Side-chain substitutions in a minibinder against a thioredoxin domain-containing protein

The target is a thioredoxin domain-containing protein from an unclassified member of candidate division Zixibacteria.

Target sequence: MLITGLSCSKKKEPQKTSQSESEPQTGLSVDAARLSRPFPSVILKDLRDKVIASDQILHGKNTVVMFISPTCEPCSEEIAKWKPVVPTLDKSFQVIGVSSDPVSELVYYVKEYQINFQVYSDPAAELAGYFSISTYPTVVGVTPQGIVKFIRPGYSAQLSPARYLQAF

Starting minibinder sequence: QNFGFLDFSGMSPKFRRRVLRIVRKRYKQIKKLGYSEEEIREILKEALRFGMFQPYLLEAKRRKAQ

In silico complex, binder last:
């Protein structure tokens, strides 16, 4: 009788998944053409319908720029995550929203959802175009020096505001 | 106007009313640009899929200006 117990060499099972699967999730930013570039100066409107340059709203702070829309259902989930965080932010941080919708529609949106951070209209979609925004929400981090630090398209239940704040 | 070609399933009544109000406004704006009903339906379906109607209106305006 042949010994059959150890006839196959122990091939190392290819590690199909490893703990490193979660590492791509900890990598907040995606590869995007505008990463590490200056935040652009384009024309926005505040909710009083006043013209303001996009770089003038940064105020030398670590700025979380949230691209949102009133017709974007996951945007309401992102906003809801940030609302309790905003009043606890260190003074060196701020959160702002940007939407290509008209000011009149954003005024309703801000009131209805009780959004507690500044929201600006990008009526010509120039800022959205610069970042090639095709997924809502998209979160962009901008350093106090006005440099794009991270770009994260899409909503994820696993990405907390703390994760974004740590990426500056 | 009948927007049965749009998928509102899964939306809360409050959110659906807001979306529908915006859809009606964008429909009128795109129609005034001279698009066919079939073209308007496709523009609105894409806009709803991505949750962003205004950029699609701006693109529609740009294409008609050529």
């Amino acid at each position: 009788m042949l010994i059959t117990g150890l006839s196959c060499s122990k091939k190392k099972e290819p590690q199909k998944t490893s703990q490193s699967e979660s590492e791509p999730q900890t990598g907040l930013s995606v590869d995007a053409a505008r990463l590490s570039r200056p935040f652009p100066s384009v024309i926005l409107k505040d909710l009083r319908d006043k013209v303001i340059a996009s770089d003038q709203i940064l105020h030398g702070k670590n700025t979380v720029v949230m691209f949102i829309s009133p017709t974007c259902e996951p945007c309401s989930e992102e906003i809801a995550k940030w609302k309790p965080v905003v009043p606890t932010l260190d003074k060196s941080f701020q959160v702002i929203g940007v939407s290509s919708d008209p000011v009149s529609e954003l005024v309703y949106y801000v009131k209805e959802y009780q959004i507690n951070f500044q929201v600006y209209s990008d009526p010509a979609a120039e800022l959205a175009g610069y970042f090639s925004i095709s997924t809502y929400p998209t979160v962009v981090g901008v350093t106090p020096q006005g440099i794009v630090k991270f770009i994260r398209p899409g909503y994820s239940a696993q990405l907390s505001p703390a994760r974004y704040l740590q990426a500056f | 106007q009948n927007f049965g070609f749009l998928d509102f399933s899964g939306m809360s009544p409050k959110f659906r009313r807001r979306v529908l109000r915006i859809v009606r406004k964008r429909y009128k704006q795109i129609k005034k640009l001279g698009y066919s009903e079939e073209e308007i339906r496709e523009i609105l379906k894409e806009a709803l899929r991505f949750g962003m109607f205004q950029p699609y209106l701006l693109e529609a305006k740009r294409r008609k200006a050529q």

All structures and outcomes described here are computed rather than measured, and real binding may differ.

The first variant carries F15->N in helix 1 of the binder, where the phenylalanine rests against target residues T71, C72 and E73. The substitution is predicted to weaken affinity for the target, and F15 stays. The model finds no reliable placement for the variant, so its new contacts are unknown. A small polar amide probably cannot replace the broad nonpolar surface of the ring.

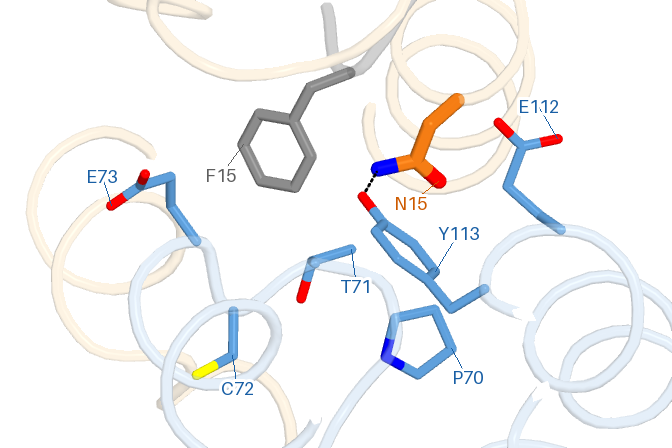
F15->N, with the old side chain in gray, the new one in orange, and target residues including T71, C72 and E73 in blue. Here and below, any dashes link polar atoms that lie close in one sampled model; the discussion ignores those that don't recur across predictions.

In binder helix 3, L58->M replaces a leucine that touches target A124. In the model this renders the binder less sticky toward the target, and it is dropped. The bound arrangement is uncertain, but since both residues are hydrophobic, the loss may reflect methionine's different shape and greater flexibility.

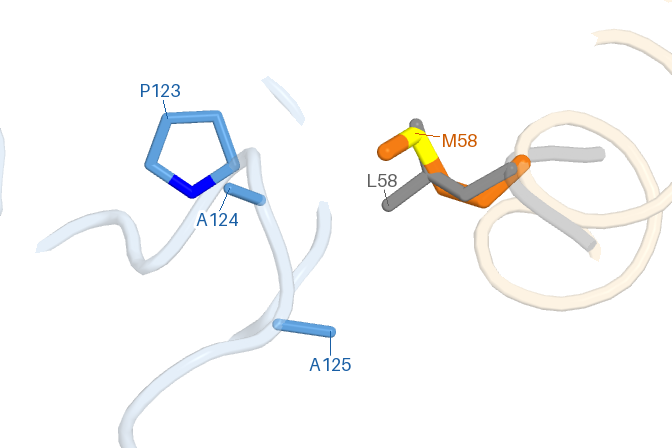
L58->M beside target P123, A124 and A125.

L58->A trims the same leucine, the partner of target A124, to a methyl group. Should this substitution be made, recognition of the target is expected to deteriorate, so leucine is retained. No dependable complex emerges, though alanine is plausibly too short to reach the target.

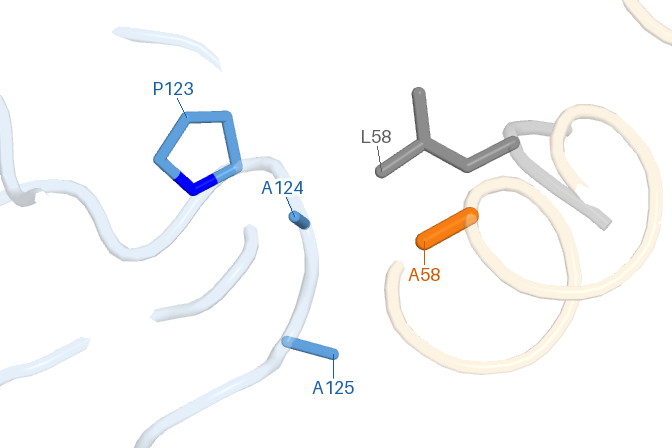
L58->A beside target P123, A124 and A125.

G51->L adds a side chain to a binder loop, at a glycine whose backbone hydrogen-bonds to target S69 and T71. The prediction makes it a losing move for binding, and it is discarded. The variant cannot be positioned with confidence. Where the backbone comes this close to the target, there may be too little room for a bulky, branched group.

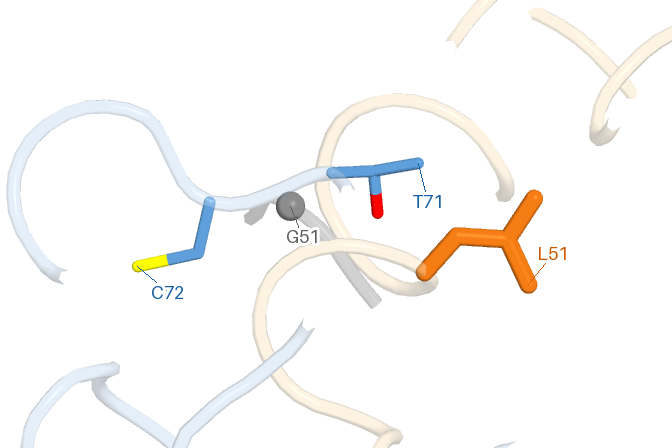
G51->L near target T71 and C72, with the variant laid onto the earlier design's pose.

Consider V19->H, at a helix 1 valine that lies against target T71. Relative to the best design so far, still the starting sequence, predicted affinity is lowered, and valine stays. The model leaves the histidine's contacts unresolved. A larger, more polar ring probably fits poorly where valine can meet the threonine's methyl group.

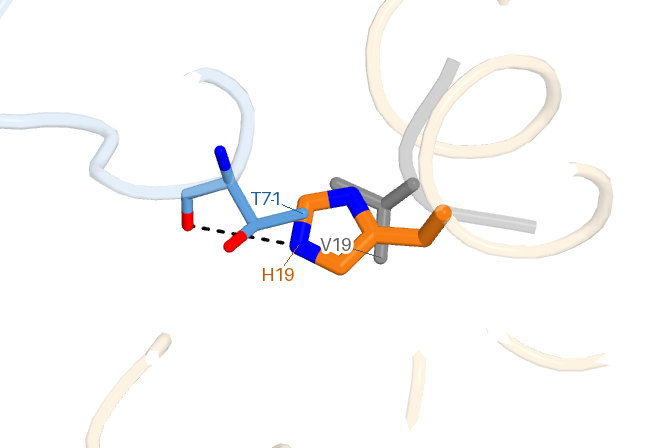
V19->H beside target T71.

F15->W enlarges the binder ring that covers target T71, C72 and E73. This substitution weakens computed binding and is not kept. No trustworthy structure shows why, but the result suggests that aromatic character alone is insufficient and that the fused rings are too large for the site.

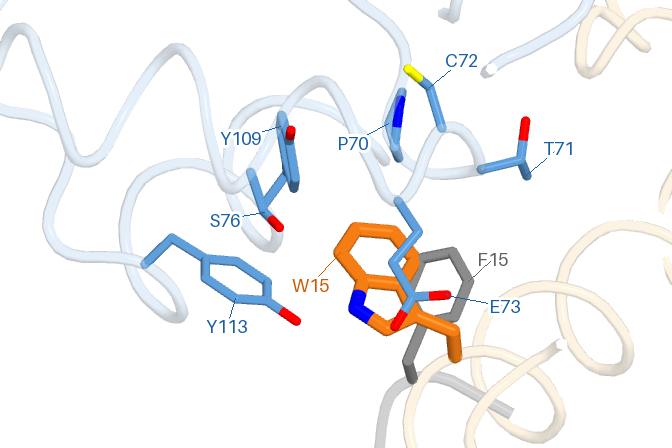
F15->W among target residues including T71, C72, E73, Y109 and Y113.

P55->T replaces a helix 3 proline that sits against target S100. It is predicted to improve affinity, and the variant becomes the best design so far. The threonine only grazes target S100 and Y136, so contacts do not explain the gain. One possibility is that removing the proline ring lets the binder's helix settle into a more suitable shape.

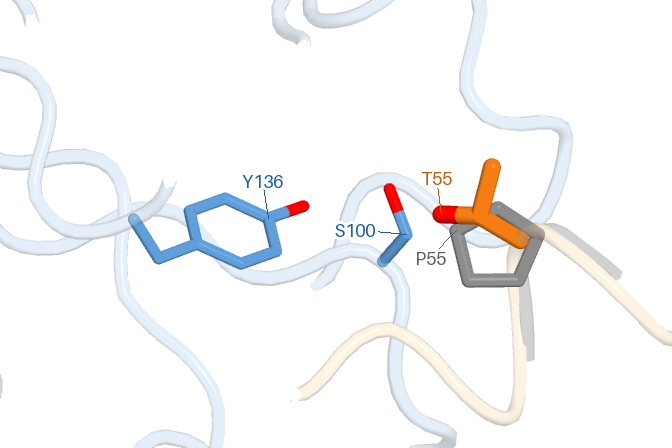
P55->T near target S100 and Y136.

With T55 in place, Q54->N shortens the neighbouring glutamine, which lies across target S100, D101 and P102. The modelled binder becomes stickier toward the target, and the substitution is carried forward. The asparagine still touches D101 and P102 and now hydrogen-bonds to the target backbone at S100 and P123. The binder also shifts, and its S12 gains backbone and side-chain hydrogen bonds to target E73. Losing a methylene seems to put the amide at a better distance from the target's main chain, although the shift may contribute too.

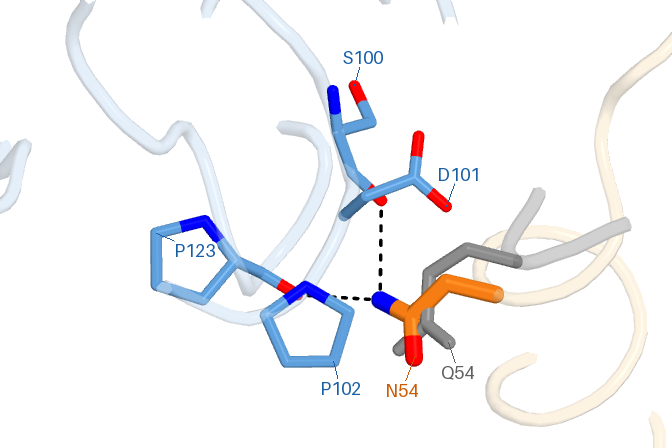
Q54->N with target S100, D101, P102 and P123.

I22->N makes a helix 1 position polar where isoleucine leans on target T71. If it is made, recognition is predicted to deteriorate sharply, so I22 remains. The model settles on no convincing binding mode. As at binder position 19, a nonpolar contact with T71 appears to matter, and an amide buried there could lose its water without finding a hydrogen-bond partner.

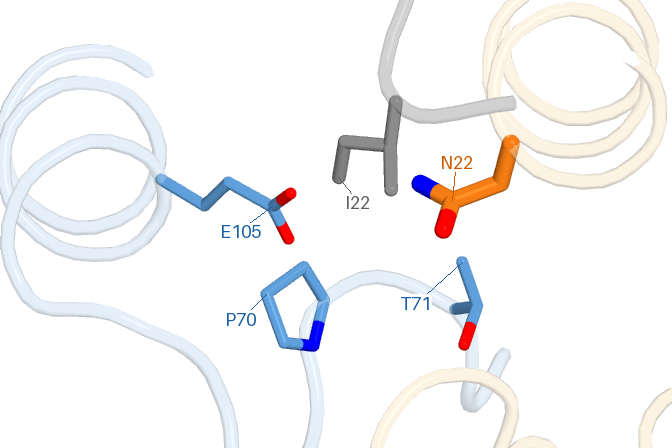
I22->N near target P70, T71 and E105.

F15->W is now tried in the design containing N54 and T55, where the phenylalanine still meets target T71, C72 and E73. It is a heavy loser for predicted binding and is again rejected. The complex is once more uncertain, and the changes in helix 3 have apparently done nothing to accommodate the larger ring.

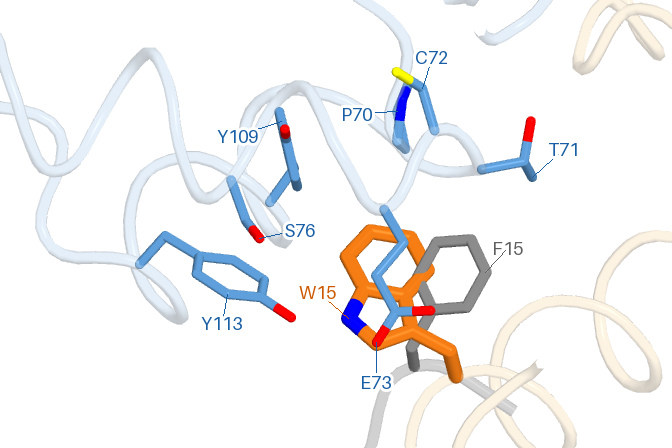
F15->W with target residues including P70, T71, C72, E73 and Y113.

Next consider R26->F, in helix 1, where the arginine forms salt bridges with target D101 and E105. Compared with the best design so far, computed affinity is lowered, and arginine stays. The phenylalanine finds no lasting contact. Binder R21 picks up a salt bridge to target E105 and binder N54 settles against target S100, but binder S12 loses its hydrogen bonds to target E73. A large nonpolar ring probably has little to offer beside these acidic residues, and the new contacts seem not to cover the losses.

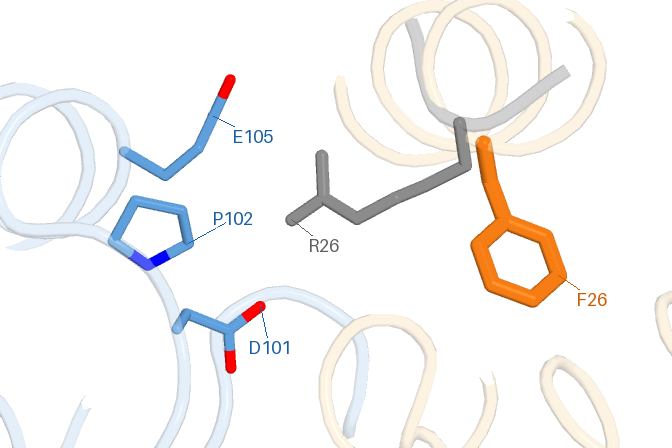
R26->F near target D101, P102 and E105.

N54->G removes the binder side chain that hydrogen-bonds to the backbone of target S100 and P123 and touches D101 and P102. This greatly weakens predicted binding, and N54 is kept. The variant has no well-defined position on the target. Glycine gives up the amide and may also loosen helix 3, so both lost contacts and added flexibility could be responsible.

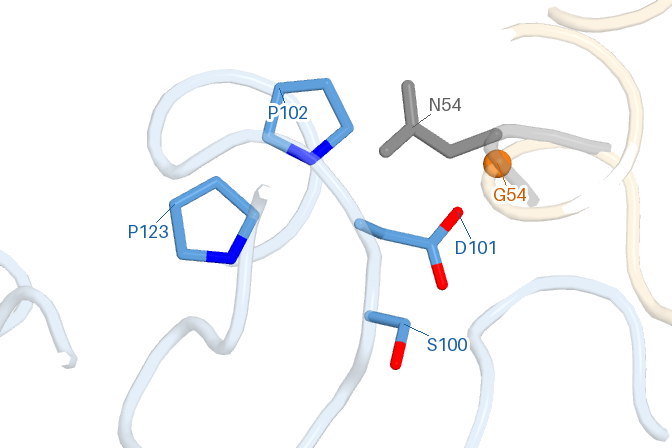
N54->G near target S100, D101, P102 and P123, with the variant laid onto the earlier design's pose.

G51->S returns to the loop glycine whose backbone bonds to target S69 and T71. The substitution greatly improves predicted affinity and joins N54 and T55 in the best design so far. The binder shifts on the target. The serine keeps the backbone hydrogen bond to S69, hydrogen-bonds to the backbone of T71 and nestles against target C72. It is probably small enough to fit where leucine fared poorly, while offering a hydroxyl to the target's main chain.

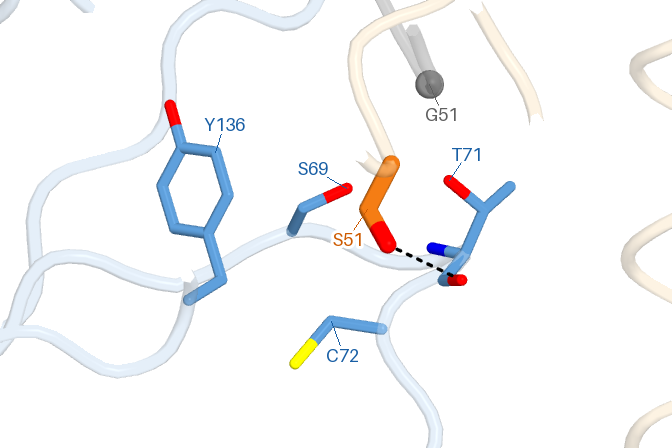
G51->S with target S69, T71, C72 and Y136.

M52->L alters the adjacent loop residue, a methionine lying against target S134 and Y136. In the prediction this leaves the binder far less sticky, and methionine is retained. Leucine touches Y136 but no longer S134, and binder K14 loses its salt bridge to target E112. The site seems to need the reach of an unbranched chain, which similar hydrophobicity cannot replace.

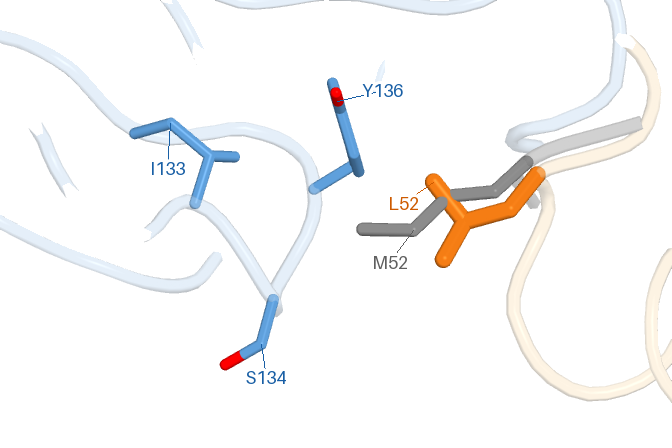
M52->L beside target I133, S134 and Y136.

F15->M exchanges the ring over target T71, C72 and E73 for a flexible nonpolar chain. Should it be made, recognition is expected to continue essentially unaltered, so the design keeps F15. Methionine touches target P70, T71, E73 and Y113. Binder K14 trades its salt bridge with target E112 for a hydrogen bond to that residue's backbone and a contact with Y113. Binder R18 loses its hydrogen bonds to target P70 and Y113 while meeting Y108. Taken with asparagine and tryptophan, this suggests that position 15 needs moderate nonpolar bulk, with or without a ring.

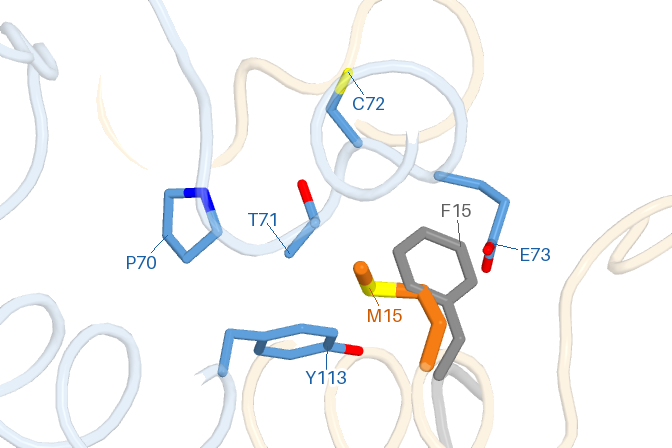
F15->M among target P70, T71, C72, E73 and Y113.

R26->V replaces the helix 1 arginine, whose salt bridge in this design is to target E105 alone. The prediction is best called neutral for binding, and the substitution is not adopted. Valine makes no persistent contact, but binder R21 pairs with E105 and binder I22 also touches it, while binder N54 loses contact with target D101. These neighbours may compensate for the arginine. R21 also stepped in with phenylalanine, however, so the different outcome may reflect valine's smaller size or the changed pose of the S51 design.

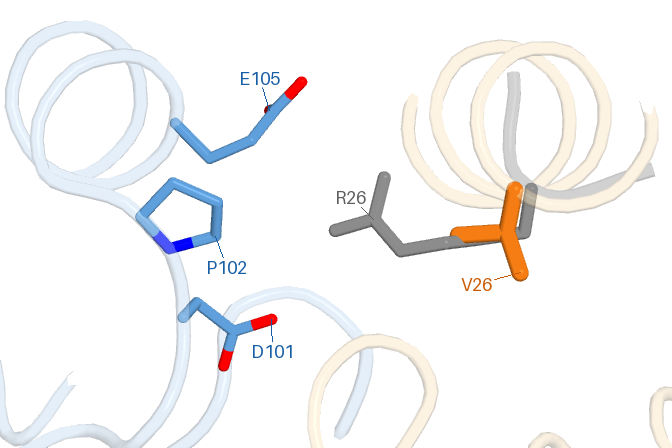
R26->V near target D101, P102 and E105.

The best design overall carries G51->S + Q54->N + P55->T. It is predicted to bind far better than the starting design, and its interface is modelled with confidence.

Final sequence: QNFGFLDFSGMSPKFRRRVLRIVRKRYKQIKKLGYSEEEIREILKEALRFSMFNTYLLEAKRRKAQ

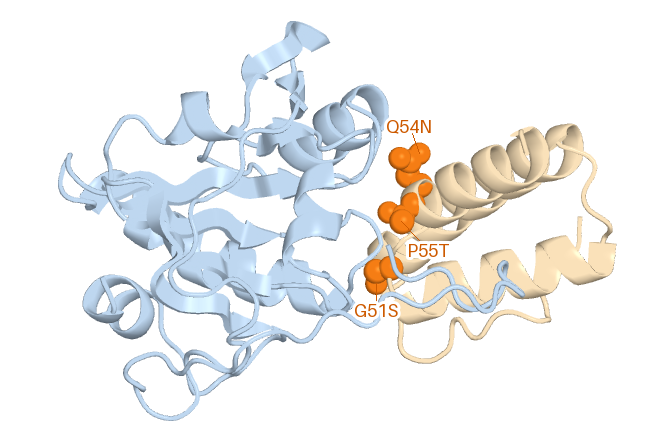
The whole final complex, with the target in pale blue, the binder in pale orange, and the side chains that differ from the start as orange spheres.

Against this target, the predictions favor nonpolar side chains around target T71, supplied by binder F15, V19, I22 and F53, the last of which is untested. Position 15 accepts phenylalanine or methionine. Nearby, binder K14, R18, K25 and R26 offer positive charges to target E112 and E105. Of these only R26 is varied, and in the final design valine serves about as well.

The predictions also favor short polar side chains that can hydrogen-bond to the target's backbone: serine at binder position 51 for target T71, and asparagine at 54 for target S100. They prefer methionine at 52 to span target S134 and Y136, leucine at 58 against target A124, and threonine over proline at 55, despite little direct contact there. The choices to avoid in the binder are asparagine or tryptophan at 15, histidine at 19, asparagine at 22, phenylalanine at 26, leucine at 51 or 52, glycine at 54, and alanine or methionine at 58.